The target is glutamate decarboxylase from Bacillota, and the sequence used here may represent one domain of it.

Target sequence: MWTVIYMAHSMEIAEKVKDILTKEGFLVKLKPLKKNVDNSEGYCEVMVPNSEAQDAQNTIIEYGL

Starting minibinder sequence: MEEELEKALSKFLSEKDVEKQMRLMRKFLIDLSKAENPNEVLAEILKKFSRKEKVKILKILEEMERRAPEEEKLMRFLINQGIKVVVRALQAQ

In silico complex, binder last:
Amino acid sequence: MWTVIYMAHSMEIAEKVKDILTKEGFLVKLKPLKKNVDNSEGYCEVMVPNSEAQDAQNTIIEYGL
Amino acid sequence: MEEELEKALSKFLSEKDVEKQMRLMRKFLIDLSKAENPNEVLAEILKKFSRKEKVKILKILEEMERRAPEEEKLMRFLINQGIKVVVRALQAQ
């Protein structure tokens, strides 16, 4: 099962986060949100398996993302 | 703790100066991070606020994310977790 560990405000940022996590050995899934928030840019959820969520969050912190 | 966090968020929403709003939000995020389940606490608190108020919170968090330097690693993480909770709350409406 998947946990959302990062909320990217664009697909460009989502791909950057996915690239970093993938290089660190995480399985990564991107889920673009279809419904625009306040008619602004669409968000993309960056997800990892539940069992890897804590380590992925620590990696995000270490990279300053 | 939840009641105090709710009052802090209300104070943030009543502030008109964007720079003061960002300072209040930074303090809020730090205080929230001390809760046992910060994301669940924030999600519960947000139910008490309108969609318009949630959008206002999101806009300030987005500005904070744009301004926060890479070396502020923990603050950047807390900001993004806040964005995640607010966006998911808006999606559920």

All structures and binding effects described here are model predictions, and experiments could show something different.

The first design changes E to Q at position 62, in helix 4 of the binder. By the model, it is far less likely to bind than the starting sequence, which remains the parent, the best design so far and the one on which the next edit is made. Binder E62 forms a hydrogen bond with target Y43, whereas the Q62 design cannot be placed on the target with confidence. Glutamine has nearly the same shape but no charge, which suggests that the tyrosine hydroxyl is better served by a carboxylate, the stronger acceptor.

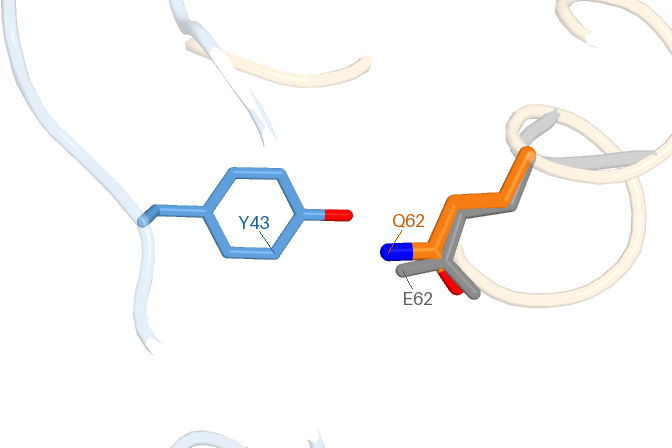
E to Q at position 62, overlaid on the parent's pose, with the old side chain in gray, the new one in orange and target Y43 in blue. Only one of the repeated predictions is pictured each time, with dashes for its possible hydrogen bonds; the text goes by what most predictions agree on, which may be fewer bonds.

An edit of K to E at position 52, also in helix 4, makes binding far less likely in the model and is dropped. K52 has no consistent contact with the target, yet its replacement leaves no reliable bound arrangement. The contacts do not explain this, although a charge reversal could disturb the binder's own electrostatics.

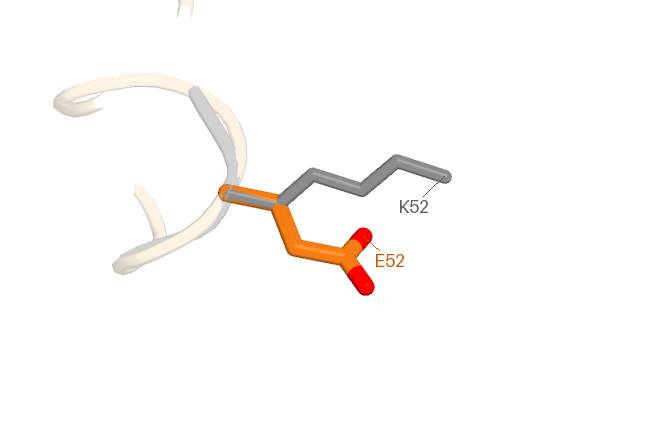
K to E at position 52, overlaid on the parent's pose, with no target residue near enough to draw.

With S to K at position 14, in helix 1, the design is predicted to be more likely to bind, and it becomes the parent. Neither the serine nor the lysine stays in contact with the target, so the benefit is presumably indirect, perhaps arising from lysine's greater preference for helices. K14 is carried forward.

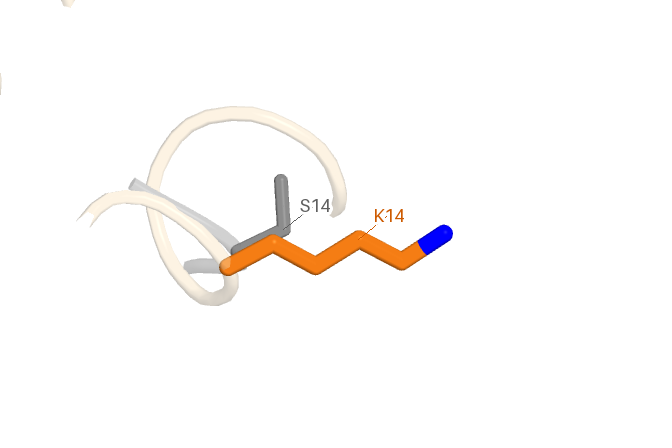
S to K at position 14, with no target residue within drawing range.

The next design carries Q to L at position 91, in helix 5, and the model finds it far less likely to bind. In the parent, Q91 rests against target L33 and hydrogen-bonds to the backbone of target K35. With leucine, the binder's placement becomes uncertain. A purely nonpolar side chain may be a poor match for a loop that exposes polar backbone groups, and glutamine is retained.

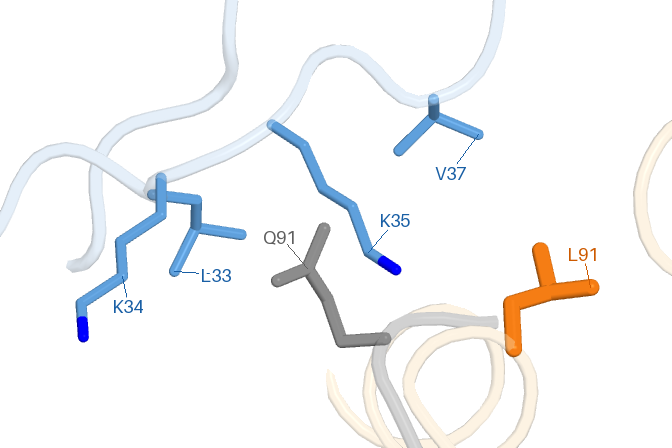
Q to L at position 91, superimposed on the parent's pose beside target L33, K34, K35 and V37.

Changing L to V at position 58, in helix 4, sharply lowers the predicted likelihood of binding, so the parent stands. L58 lies against target V37, while the valine design yields no dependable complex. Valine is shorter and branches at its beta carbon, so it may both lose reach toward the target loop and weaken the helix.

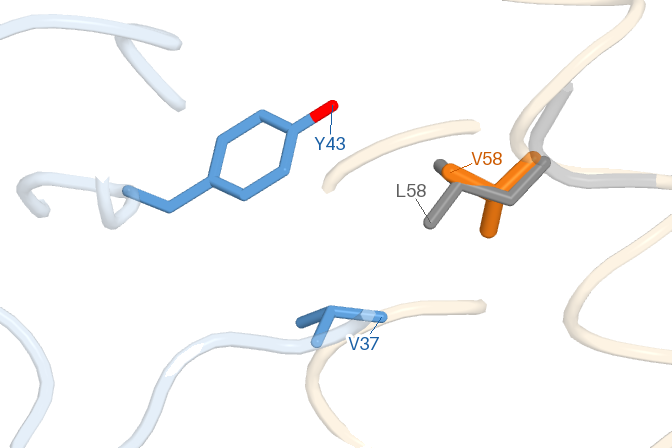
L to V at position 58, overlaid on the parent's pose with target V37 and Y43.

The edit of Q to E at position 91 gives a design that is far less likely to bind, by the model, and it is not kept. Glutamate preserves the contact with target L33 but loses the hydrogen bond to the K35 backbone. Unlike glutamine, a charged glutamate side chain cannot donate a hydrogen bond, which plausibly accounts for the cost in this parent.

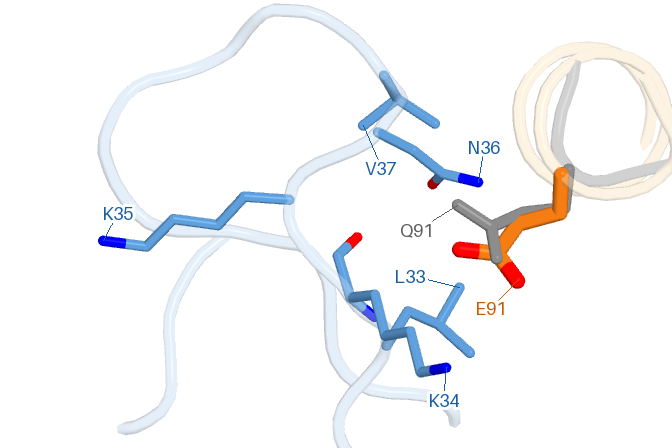
Q to E at position 91, shown with target residues L33 through V37.

When I is changed to W at position 83, in helix 5, modelled binding becomes far less likely and the edit is discarded. I83 nestles against target M7 and Y43, but the tryptophan design has no well-defined position on the target. The likely reason is steric, since an indole ring needs much more room than isoleucine does.

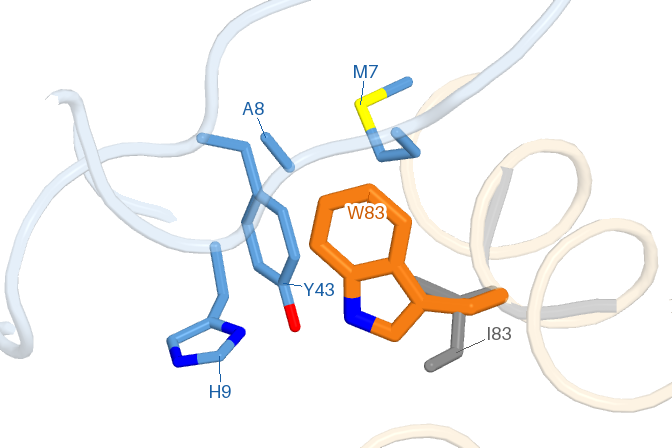
I to W at position 83, superimposed on the parent's pose among target M7, A8, H9 and Y43.

One residue along, K to L at position 84 makes the design more likely to bind, according to the model. The lysine contacts target V4 and M7 and hydrogen-bonds to the V4 backbone. Leucine gives up that bond and lies along V4, I5, Y6 and M7, a largely hydrophobic stretch of target strand. Broader nonpolar contact, with no charge to bury, appears to outweigh the lost bond. This design, carrying K14 and L84, becomes the parent.

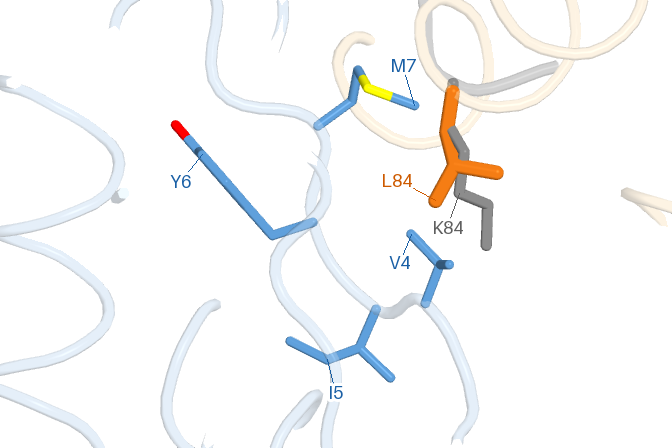
K to L at position 84, alongside target V4, I5, Y6 and M7.

A design with E to L at position 65, in helix 4, is predicted to be less likely to bind and is set aside. E65 only grazes target Y6 and H9, and leucine makes no lasting contact in its place. Binder L84 also loses its contact with target I5. The edit may therefore expose a hydrophobic side chain without a partner while unsettling the packing along the strand.

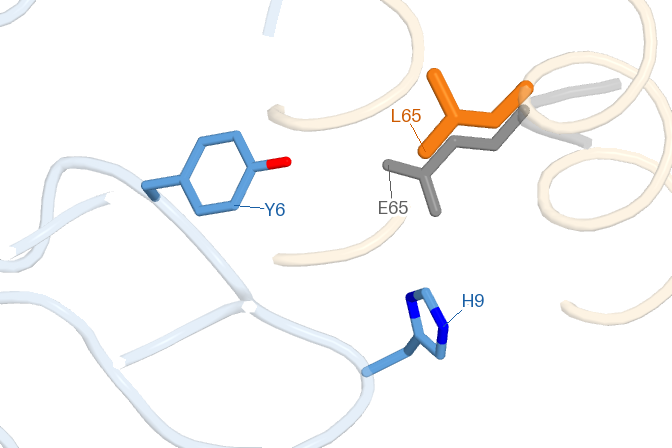
E to L at position 65, with target Y6 and H9.

Editing L to R at position 58 leaves the design about as likely to bind as the parent, by the model. In this parent L58 just brushes target Y43. Arginine instead hydrogen-bonds to the backbone of target D38, and binder R88 gains a contact with target M7, but these additions bring no clear benefit and the edit is not adopted. Set beside the valine result in an earlier parent, this suggests that length or helix preference matters more here than hydrophobicity.

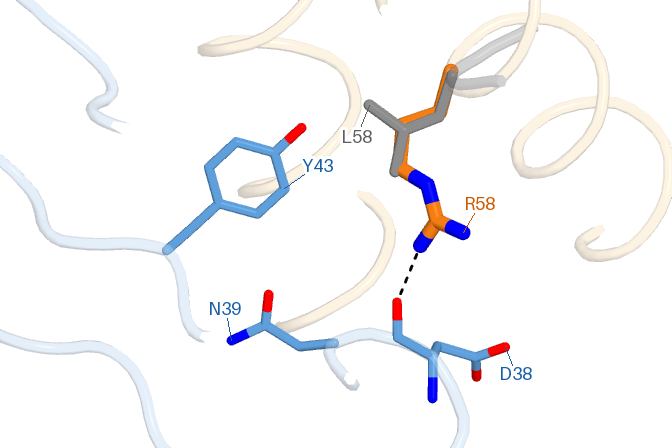
L to R at position 58, near target D38, N39 and Y43.

For F to W at position 77, in helix 5, the predicted likelihood of binding is essentially unchanged. F77 sits against Q57 and I61 on a target helix, and tryptophan keeps both contacts while also reaching I60. This surface seems to have room for a larger ring without rewarding it. The parent keeps phenylalanine.

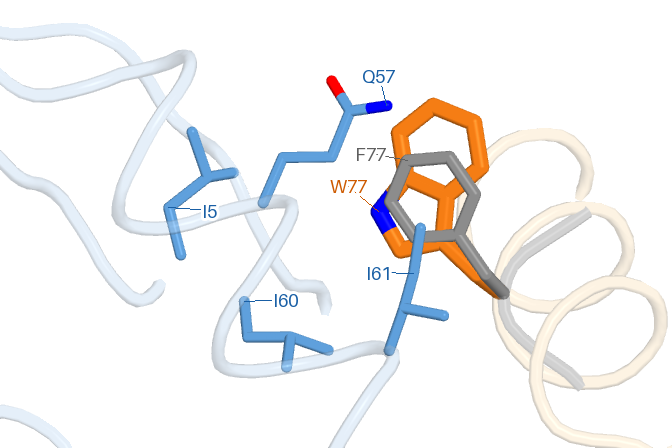
F to W at position 77, with target I5, Q57, I60 and I61.

The model judges a design with E to I at position 62 less likely to bind, and glutamate stays. The hydrogen bond to target Y43 gives way to nonpolar contact, and binder I83 loses its own contact with that tyrosine. New hydrogen bonds, from binder R51 to the backbone of target N36 and V37 and from binder E65 to target H9, do not make up the difference. Both glutamine and isoleucine thus point to a preference for a carboxylate opposite Y43.

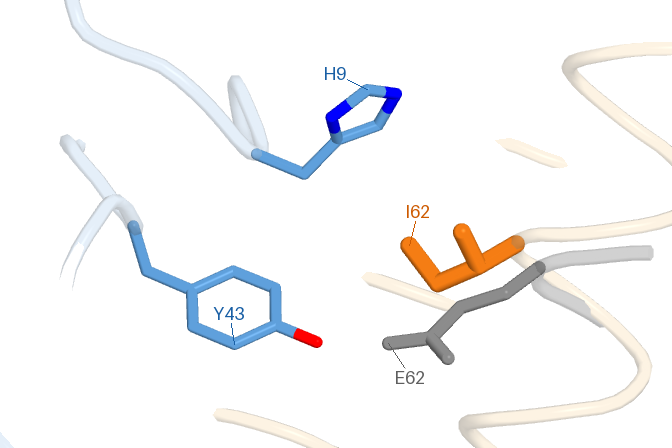
E to I at position 62, beside target H9 and Y43.

After an edit of N to M at position 80, in helix 5, the design is far less likely to bind in the model and is not pursued. Both side chains touch target Y6, but only asparagine hydrogen-bonds to the backbone of target M7. Methionine probably leaves that backbone group unsatisfied. The same strand therefore seems to favor nonpolar contact from binder position 84 and a polar partner from position 80.

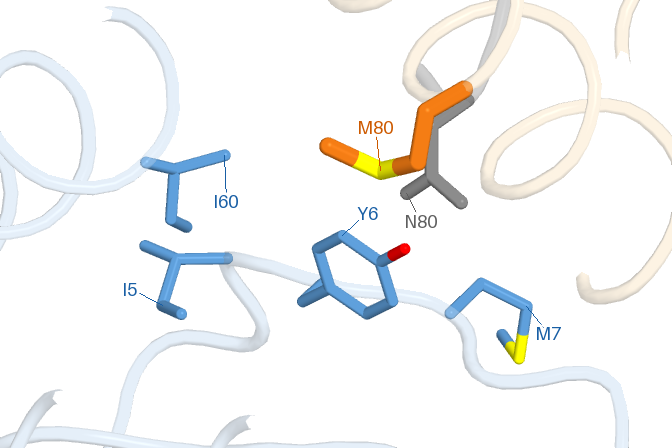
N to M at position 80, shown with target I5, Y6, M7 and I60.

The edit of Q to E at position 91 is now made on the parent carrying L84, and the model rates binding about equally likely. Here Q91 touches target L33 but already lacks the hydrogen bond to K35, and glutamate makes only glancing contact with target L33, K34 and N36. Having no bond to lose may explain why a previously costly edit is now neutral, a reminder that an edit's effect depends on its parent. Q91 remains.

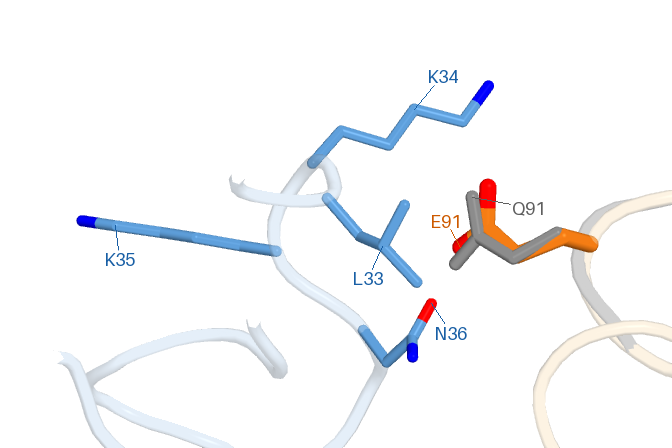
Q to E at position 91, next to target L33, K34, K35 and N36.

Binding is predicted to be far less likely with K to Y at position 73, in helix 5, and the parent is unchanged. Tyrosine retains the lysine's contacts with target I61, E62 and G64 but loses its hydrogen bond to the backbone of target E62. That residue lies near the C-terminal end of a helix, where free carbonyls and the helix dipole favor a positive group. Lysine probably caps this end in a way that tyrosine cannot.

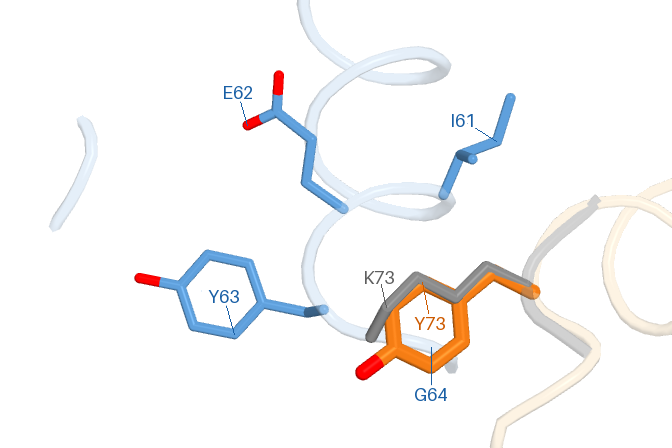
K to Y at position 73, with target I61, E62, Y63 and G64.

Changing Q to V at position 91 produces a design that the model considers far less likely to bind, and the edit is rejected. Glutamine contacts target L33, whereas with valine no trustworthy complex emerges. Since this parent has no hydrogen bond from Q91 to lose, the results for valine, leucine and glutamate together suggest a need for a long, polar side chain beside the target loop.

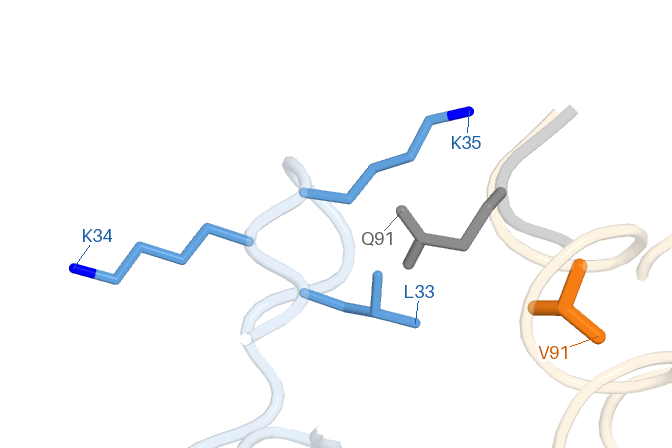
Q to V at position 91, overlaid on the parent's pose with target L33, K34 and K35.

The best design overall combines S to K at position 14 with K to L at position 84. By the model, it is far more likely to bind than the starting sequence, and its interface is predicted with confidence.

Final sequence: MEEELEKALSKFLKEKDVEKQMRLMRKFLIDLSKAENPNEVLAEILKKFSRKEKVKILKILEEMERRAPEEEKLMRFLINQGILVVVRALQAQ

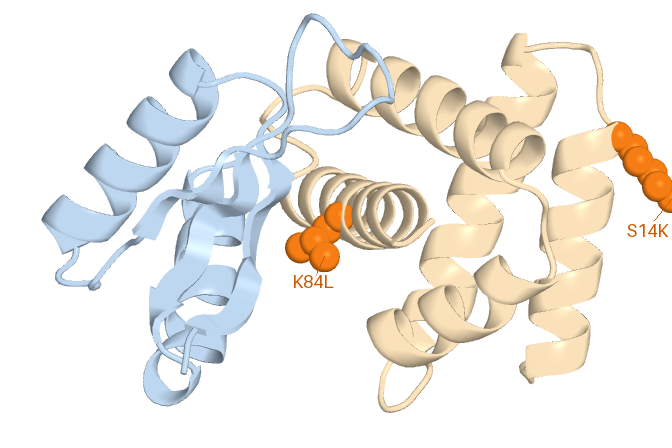
The whole final complex, with the target in pale blue, the binder in pale orange and the side chains that differ from the start as orange spheres.

Taken together, the predictions favor a binder that uses helix 5 to cover the target strand from V4 to M7 while satisfying its backbone. Aliphatic side chains of moderate size suit binder positions 83, 84 and 87, and the amides of N80 and Q81 bond to the backbone of target M7 and I5. On one side, an aromatic residue at 77 meets target Q57 and I61, while binder K73 and R76 donate hydrogen bonds to the backbone near the target's C terminus. On the other, binder R88 forms a salt bridge with target E45, and glutamine at 91 lies against target L33. Helix 4 contributes a glutamate at 62 for target Y43. The roles of R76, Q81, V87 and R88 rest on modelled contacts alone, as no edit tests them.

The predictions disfavor a bulky ring at binder position 83, valine at 58, nonpolar replacements at 65 or 91, and edits that remove the carboxylate at 62 or the hydrogen bonds from 73 and 80. Away from the interface they prefer lysine at 14 and 52, for reasons the contacts do not reveal. Extra contact alone, as at 58 and 77, brings no predicted gain, and the one interface edit that does help places a hydrophobic side chain against the target's hydrophobic strand.